# Fitting an antibody around a tyrosine and its charged neighbours

This site on a putative transcriptional regulator from Lactobacillus poses a mixed chemical problem. A tyrosine and a methionine offer nonpolar surface, but they lie among arginines, a lysine and aspartates. A binder has to cover the greasy patch while compensating nearby charges for the water they lose.

The target sequence: MKNRIKELRLKNHLTLRRLGKELDMYDSRISQYETGKRQPNIETWQKLADYFNVSVPYLQGFININIPNNFKFNSKKDAIDCIEKIMKALDISKEDLEKSIKDEKQD

The starting antibody Fv: VH: QVQLVQSGAEVKKPGASVKVSCKAFGYTFTSHYIHWVRQAPGQGLEWVGWIYPDDGDTNYAQKFQGRVTMTRDTSISTAYMELSRLRSDDTAVYYCARLLVKLYALDIWGQGTMVTVSS VL: DIQMTQSPSSVSASVGDRVTIACRASESIDDNLNWYQQRPGKAPQLLIYAASNLHSGVPSRFSGSGSGTDFTLTINSLQPEDFATYYCQQNHDDPLTFGGGTKLEIK

Here is the predicted structure of the unmutated complex.
Amino acid sequence: MKNRIKELRLKNHLTLRRLGKELDMYDSRISQYETGKRQPNIETWQKLADYFNVSVPYLQGFININIPNNFKFNSKKDAIDCIEKIMKALDISKEDLEKSIKDEKQD
Amino acid sequence: QVQLVQSGAEVKKPGASVKVSCKAFGYTFTSHYIHWVRQAPGQGLEWVGWIYPDDGDTNYAQKFQGRVTMTRDTSISTAYMELSRLRSDDTAVYYCARLLVKLYALDIWGQGTMVTVSS
Amino acid sequence: DIQMTQSPSSVSASVGDRVTIACRASESIDDNLNWYQQRPGKAPQLLIYAASNLHSGVPSRFSGSGSGTDFTLTINSLQPEDFATYYCQQNHDDPLTFGGGTKLEIK
Repeated sequence: MKNRIKELRLKNHLTLRRLGKELDMYDSRISQYETGKRQPNIETWQKLADYFNVSVPYLQGFININIPNNFKFNSKKDAIDCIEKIMKALDISKEDLEKSIKDEKQD
Repeated sequence: QVQLVQSGAEVKKPGASVKVSCKAFGYTFTSHYIHWVRQAPGQGLEWVGWIYPDDGDTNYAQKFQGRVTMTRDTSISTAYMELSRLRSDDTAVYYCARLLVKLYALDIWGQGTMVTVSS
Repeated sequence: DIQMTQSPSSVSASVGDRVTIACRASESIDDNLNWYQQRPGKAPQLLIYAASNLHSGVPSRFSGSGSGTDFTLTINSLQPEDFATYYCQQNHDDPLTFGGGTKLEIK
């Protein structure tokens, strides 16, 4: 399974050496994590996920939608905007959502 | 205070082994590499290897490959270097030092452990 | 392995003098060069990292310069406590290698 460590590092405009400095590990170790030659332990996965502000499953490449564990919204509008982005990403229409809600209430 | 405290001096015969300890104080032991560097009497500094205490990964200088083993005990914040099949030219002061990755430099050194291998 | 050549091997100087110590790498190491001071009977201490950056607590009379293969350590206005042995060290690749040292003695 291809993880997102390299993708997120490059999105943040970081070299391997710079990311290593932020996380207190050698650039060669970061490179090994990116390629899968070495697997991060649980603490390292969490450290990377926290640094990039993503969930561990998203970072590991198991899911395609980033929902961070410390998910926070400053307003109702921000929450609605996020819901709309999720719906677009999954091709969920308003009608699909309304049907799902009605079916759950009847059950 | 941040410091590294090493075990005391050792006198060994050729063929024996020695295990030097290095206890860390005042910082998160598992977050920083520990390097081992030795210095024979009147000589310069020679790199032996490093250990990453988080997962115990190591890298040894080719000269010591097969004779050196670096380990750690995270419960007591202590790193160890064991050198086997000692010979007289292993007589040296052995230092542990923390590598601070932010600087890529050995910013804190232990006081050194004299290992004497008498023929 | 990257060879580090230090010159001179010893220097005799007086308090107040300016001293320059050279360090040459066998291949380019960018700015990945550190300087250490070792007083007699003591462990080495970090003076300069990344070729030119003074470590915390190091007097401003110390300075470093260079990149690539040629590096210098300069001590302006020598003090009695500066009589020690100085080592350069590269952190570009494992194995880490040190220069042979420069012993600075009082004249």

None of these binders has been made or assayed, so every structure and outcome is a prediction. Numbering runs sequentially along each chain. Antibody residues carry a VH or VL label, and unlabelled residues belong to the target. Each design is built from, and compared with, the best so far, called the working design.

At the start, VH Tyr33, His35, Trp50 and CDR-H3 surround the target's Tyr26. Acidic residues in CDR-H2 face Arg29 and Arg38, while VL meets Arg17.

## The aromatics around Tyr26

The first design combines VH K102D and Y104W in CDR-H3. VH Lys102 only grazes Lys21 and Asp24, whereas VH Tyr104 rests against Arg17, Lys21 and Tyr26. The pair greatly underperforms the start in silico, and no reliable complex emerges. An acid near Asp24 could be repelled, or the larger ring may not fit.

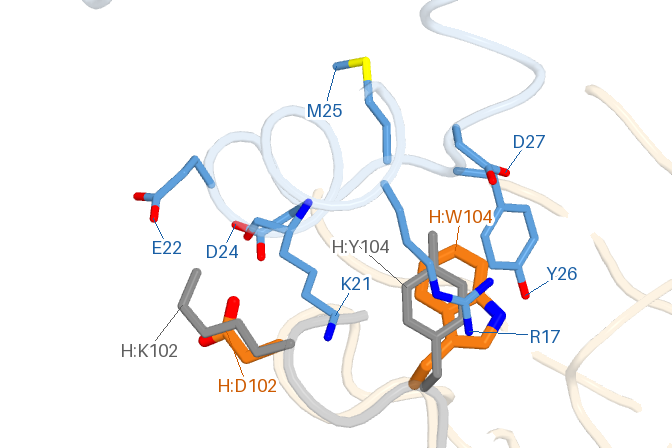
VH K102D and Y104W laid onto the starting pose near Arg17, Lys21, Asp24 and Tyr26, with old side chains gray, new ones orange and target residues blue. Only one of the repeated predictions is pictured each time, with dashes for its possible hydrogen bonds; some don't hold up in repeat predictions, and the text doesn't count them.

VH Y33F removes the hydroxyl from a CDR-H1 tyrosine that contacts Met25 and Tyr26 and hydrogen-bonds to the Tyr26 backbone. By the model, this design is far less likely to bind. Its placement becomes uncertain even though the ring remains, suggesting that the hydroxyl's hydrogen bond is an important anchor.

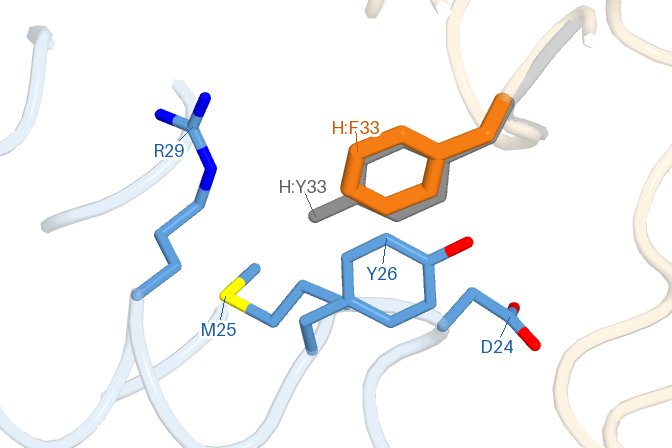
VH Y33F overlaid on the starting pose beside Met25 and Tyr26.

## The arginine pair and CDR-L3

Next come VH D57E and VL D94W. In CDR-H2, VH Asp57 forms salt bridges with Arg29 and Arg38; in CDR-L3, VL Asp94 has no lasting contact. The combination outperforms the start in silico and becomes the working design. VH Glu57 keeps both bridges and also lies against Arg38, VL Trp94 reaches Tyr26, and the backbones of VH Val101 and Lys102 gain hydrogen bonds to Asp24. Either the longer acid or the added ring could be responsible.

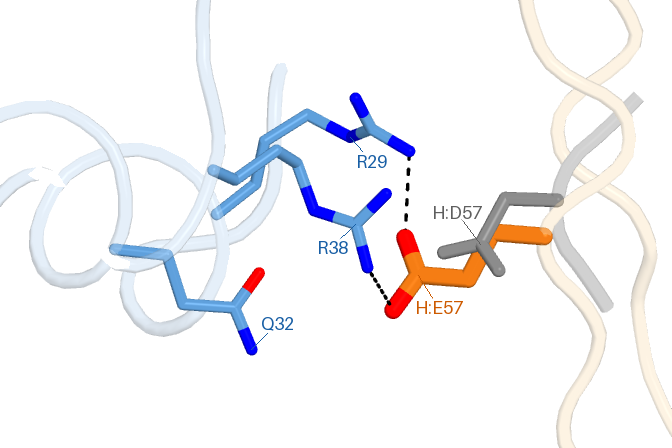
VH D57E beside Arg29, Gln32 and Arg38.

VH E57W and VL W94V revisit those positions, replacing the acid at the arginine pair and the ring on Tyr26. The result is far inferior by the score, with no dependable pose. Tryptophan cannot form the salt bridges and valine has little reach, so both mutations plausibly cost something.

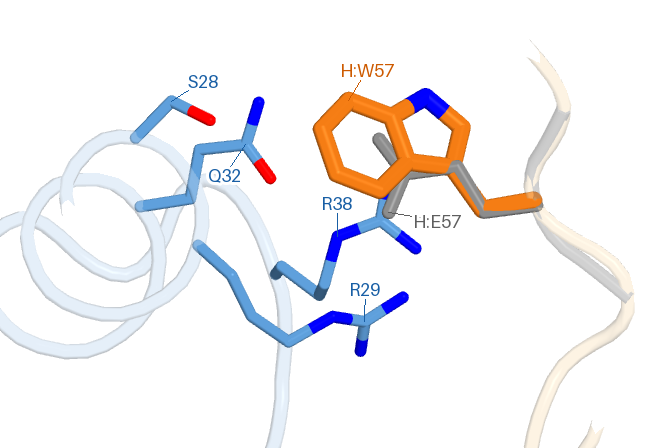
VH E57W laid onto the working design's pose near Arg29 and Arg38.

## The VH loops over Asp24, Met25 and Tyr26

In CDR-H3, VH L100H and K102D replace a leucine that skims Asp24 and a lysine whose backbone bonds to it. This design underperforms heavily in silico and cannot be placed with confidence. Both designs carrying VH Asp102 fare poorly, consistent with repulsion from Asp24, although neither tests it alone.

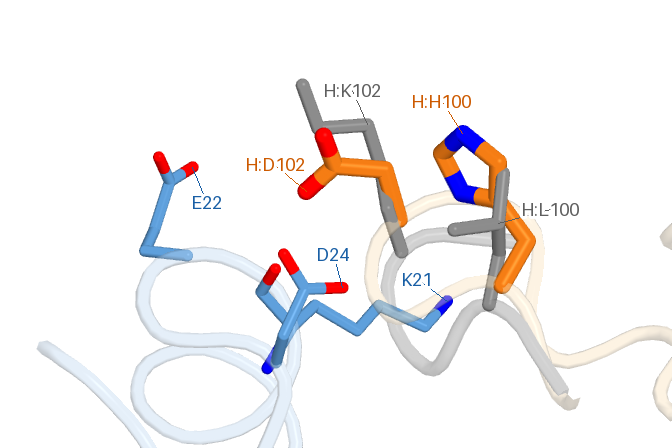
VH L100H and K102D overlaid on the working pose near Lys21, Glu22 and Asp24.

VH W50I and L99W alter two residues that press on Tyr26, taking a ring from CDR-H2 and adding one to CDR-H3. The model rates binding as much less likely and gives no clear arrangement. Bulk on one side of Tyr26 apparently cannot substitute for bulk on another.

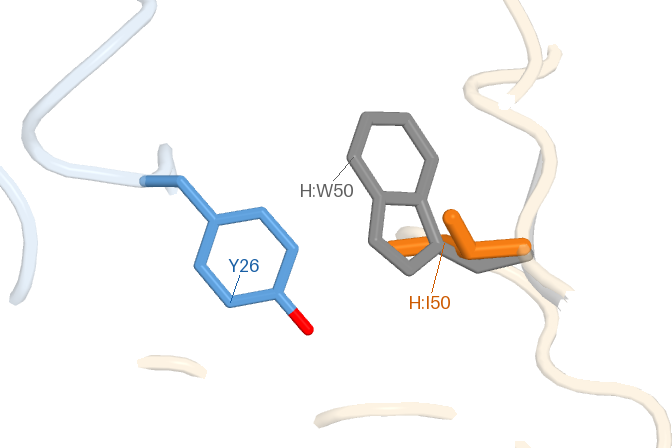
VH W50I laid onto the working pose beside Tyr26.

Another design pairs VH Y33W, at the tyrosine bonded to the Tyr26 backbone, with VH Y52K, at a CDR-H2 ring leaning on Arg29. By the score it is greatly inferior, again without a trustworthy pose. Tryptophan lacks the hydroxyl, and lysine would bring positive charge toward an arginine; either could explain the drop.

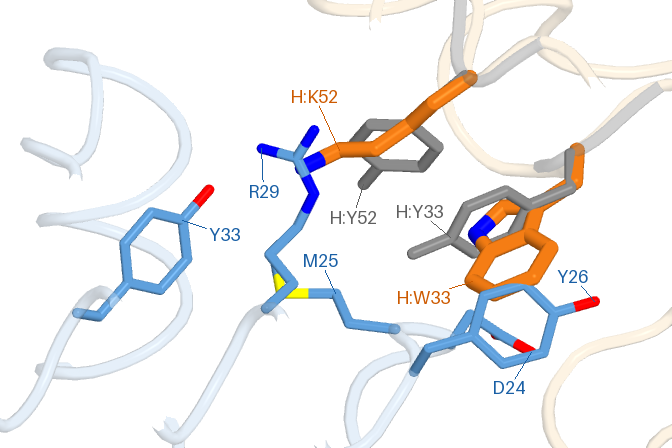
VH Y33W and Y52K overlaid on the working pose near Met25, Tyr26 and Arg29.

## The flanks at Arg29 and Arg17

VH Y52W enlarges the ring on Arg29, while VL N32Y replaces a CDR-L1 asparagine that hydrogen-bonds to Arg17. Together they outperform the working design by a wide margin in silico, and both are carried forward. VH Trp52 covers Met25 as well as Arg29, and VL Tyr32 both bonds to Arg17 and lies along it. Arg17 trades a hydrogen bond with VL Asn91 for one with the VL His92 backbone, and VH Val101 loses contact with Tyr26. Broad rings probably suit the flat faces of these arginines.

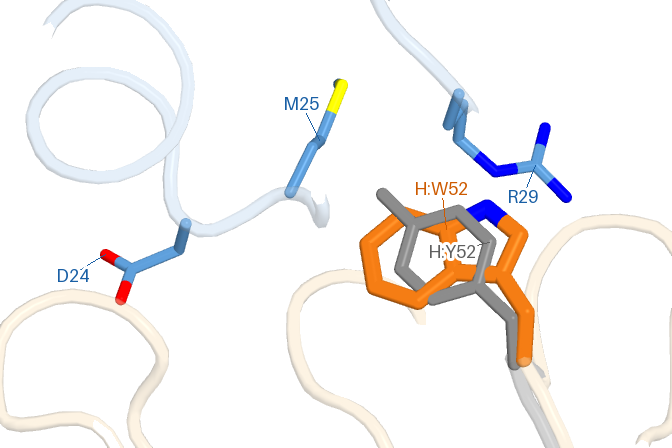
VH Y52W beside Asp24, Met25 and Arg29.

VL Y32N returns the tyrosine on Arg17 to asparagine, leaving VH Trp52 in place. Binding becomes far less likely, by the model. The asparagine still hydrogen-bonds to Arg17, and VL Asn91 does so again, but the ring's packing, the VL His92 bond and the VH Trp52 contact with Met25 disappear. This points to VL Tyr32 as a major contributor to the preceding gain.

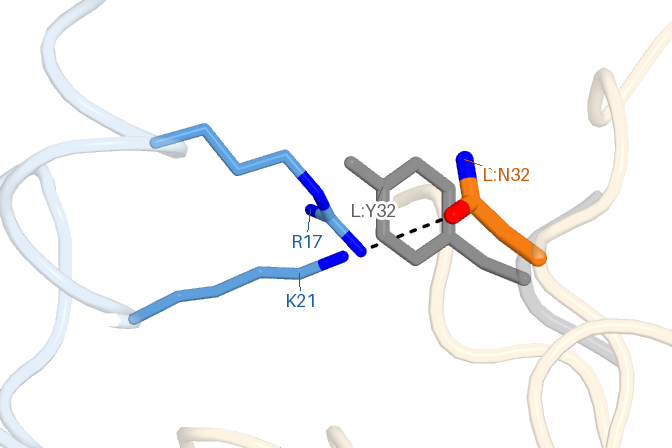
VL Y32N beside Arg17 and Lys21.

## CDR-H3 and the neighbouring VL loops

VH L99V shortens a CDR-H3 side chain that sits against Tyr26. It is superior by the score and joins the working design. The valine itself hardly reaches Tyr26, but VH Val101 regains its contact there. A smaller residue may let the loop settle more comfortably.

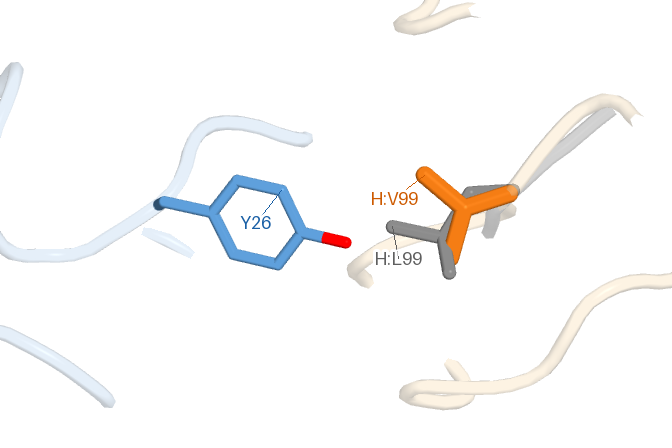
VH L99V beside Tyr26.

VH V101L comes with VL H92D. VH Val101 touches Asp24, Met25 and Tyr26 and bonds to Asp24 through its backbone, while the VL His92 backbone bonds to Arg17. The design underperforms in silico. VL Asp92 adds a salt bridge to Arg17, but VH Leu101, though still touching the same residues, loses its backbone bond. That loss may outweigh the new charge pair.

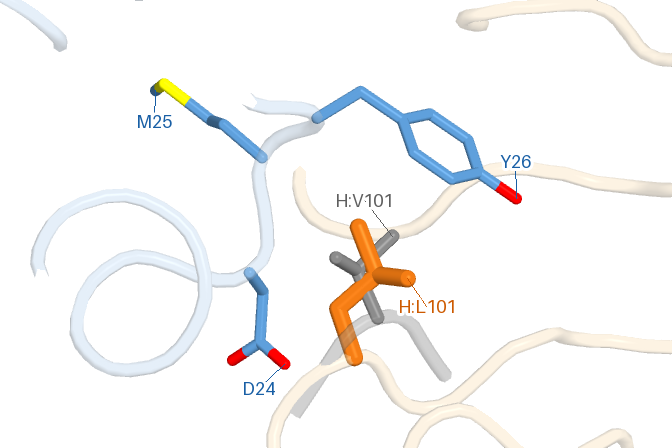
VH V101L beside Asp24, Met25 and Tyr26.

On its own, VH V101I adds one carbon to that valine over Asp24, Met25 and Tyr26. The model finds this design less likely to bind. Isoleucine also reaches Lys21, and VH Lys102 gains a salt bridge to Asp24, yet both backbone bonds to Asp24 vanish. The extra bulk seems to nudge the loop out of position.

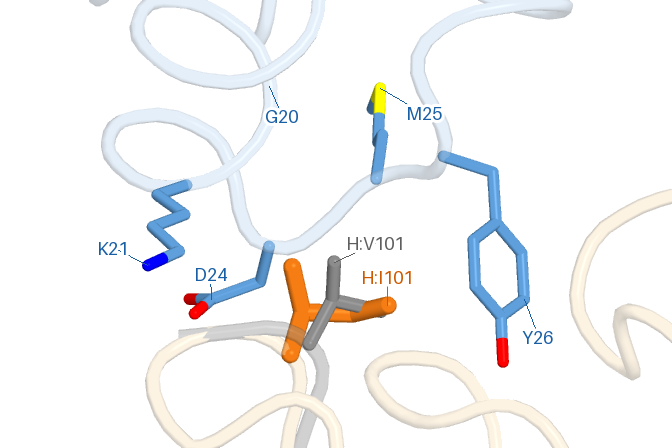
VH V101I near Lys21, Asp24, Met25 and Tyr26.

VH L100Y and VL Y32H change the leucine at the edge of Asp24 and the ring lying on Arg17. The outcome is inferior by the score. VH Tyr100 remains peripheral and VL His32 still rests on Arg17, but the CDR-H3 backbone bonds to Asp24 are lost, and Arg17 switches from VL His92 to VL Asn91. Either mutation could drive this rearrangement.

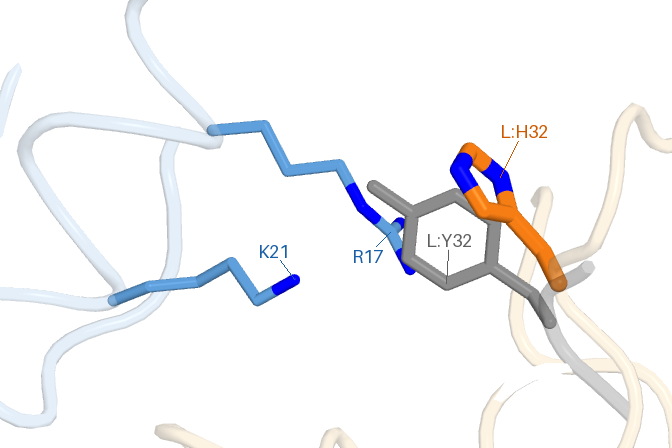
VL Y32H beside Arg17 and Lys21.

VH V101I is then paired with VL H92S, changing residues whose backbones bond to Asp24 and Arg17, respectively. In silico, the pair underperforms the working design. VH Lys102 gains bonds to Lys21 and Asp24, but the loop again loses its backbone grip on Asp24, and VL Ser92 scarcely meets Arg17. The new contacts seem a poor exchange for those backbone bonds.

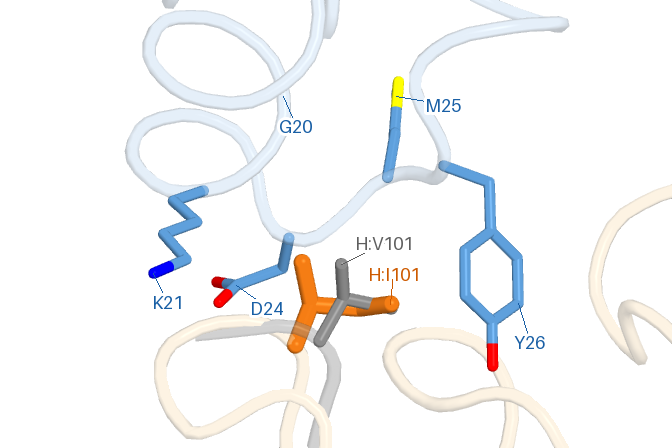
VH V101I, in the design with VL H92S, near Lys21, Asp24, Met25 and Tyr26.

VL Y32D and D93E replace the ring on Arg17 and a CDR-L3 aspartate that only brushes it. By the model, this design is much less likely to bind. VL Asp32 now pairs with Arg29 and Arg38, and VL Glu93 with Lys47, while the VL His92 bond to Arg17 is lost. Such different partners imply that the antibody has shifted, perhaps because an acid cannot do the ring's job.

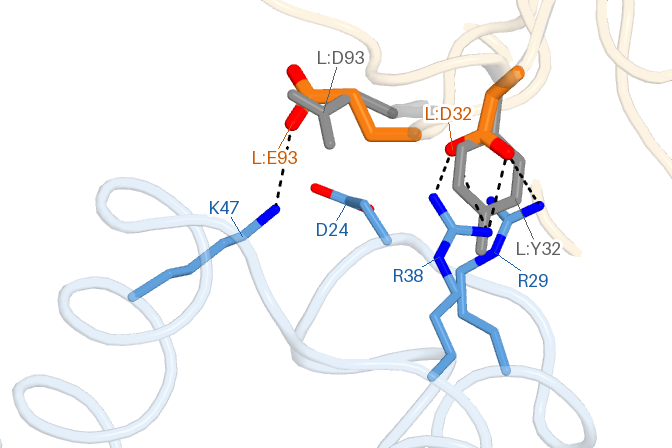
VL Y32D and D93E near Arg29, Arg38 and Lys47, with the previous binder laid onto the new pose.

VH V101Y puts an aromatic ring in place of the valine nestled against Asp24, Met25 and Tyr26. It is far inferior by the score and yields no convincing complex. As with leucine and isoleucine, the likely problem is limited room.

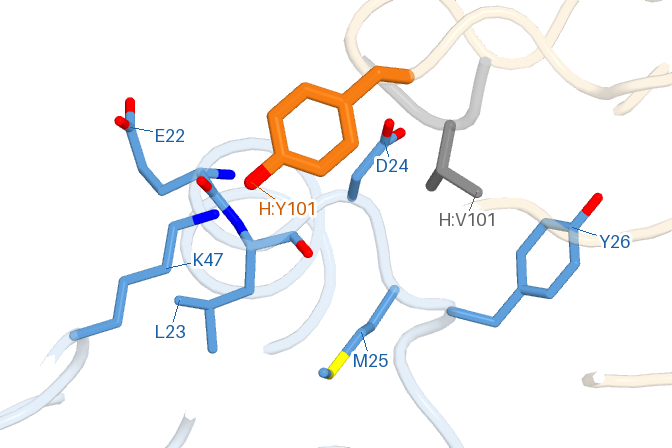
VH V101Y overlaid on the working pose near Asp24, Met25, Tyr26 and Lys47.

## The whole interface

The best design overall carries VH Y52W, D57E and L99V with VL N32Y and D94W. It far outperforms the start in silico, and its interface is predicted with confidence.

Its sequence: VH: QVQLVQSGAEVKKPGASVKVSCKAFGYTFTSHYIHWVRQAPGQGLEWVGWIWPDDGETNYAQKFQGRVTMTRDTSISTAYMELSRLRSDDTAVYYCARVLVKLYALDIWGQGTMVTVSS VL: DIQMTQSPSSVSASVGDRVTIACRASESIDDYLNWYQQRPGKAPQLLIYAASNLHSGVPSRFSGSGSGTDFTLTINSLQPEDFATYYCQQNHDWPLTFGGGTKLEIK

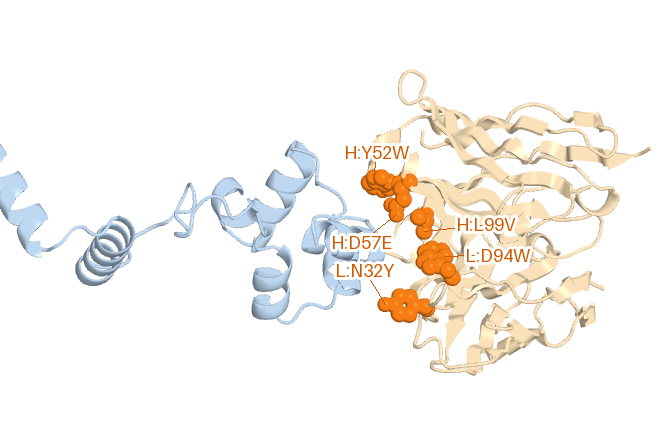
The final complex, with the target pale blue, the binder pale orange and side chains that differ from the start as orange spheres.

The predictions favor an aromatic enclosure for Tyr26, built from VH Tyr33, Trp50 and Tyr104 and VL Trp94, with hydrogen bonds from VH His35 and the VH Tyr33 hydroxyl. At Arg29 and Arg38, the favored design uses the acids VH Asp55 and Glu57 beside the broad ring of VH Trp52, although their separate contributions are unresolved. Arg17 is best served by tyrosine at VL position 32, supported by the VL His92 backbone.

In CDR-H3, the model prefers compact valines at VH positions 99 and 101, with the loop backbone bonded to Asp24. It argues against enlarging VH Val101, removing the VH Tyr33 hydroxyl, giving up the ring on Arg17 and, more tentatively, placing an acid at VH position 102. An extra salt bridge is not expected to help when it comes at the cost of backbone bonds to Asp24.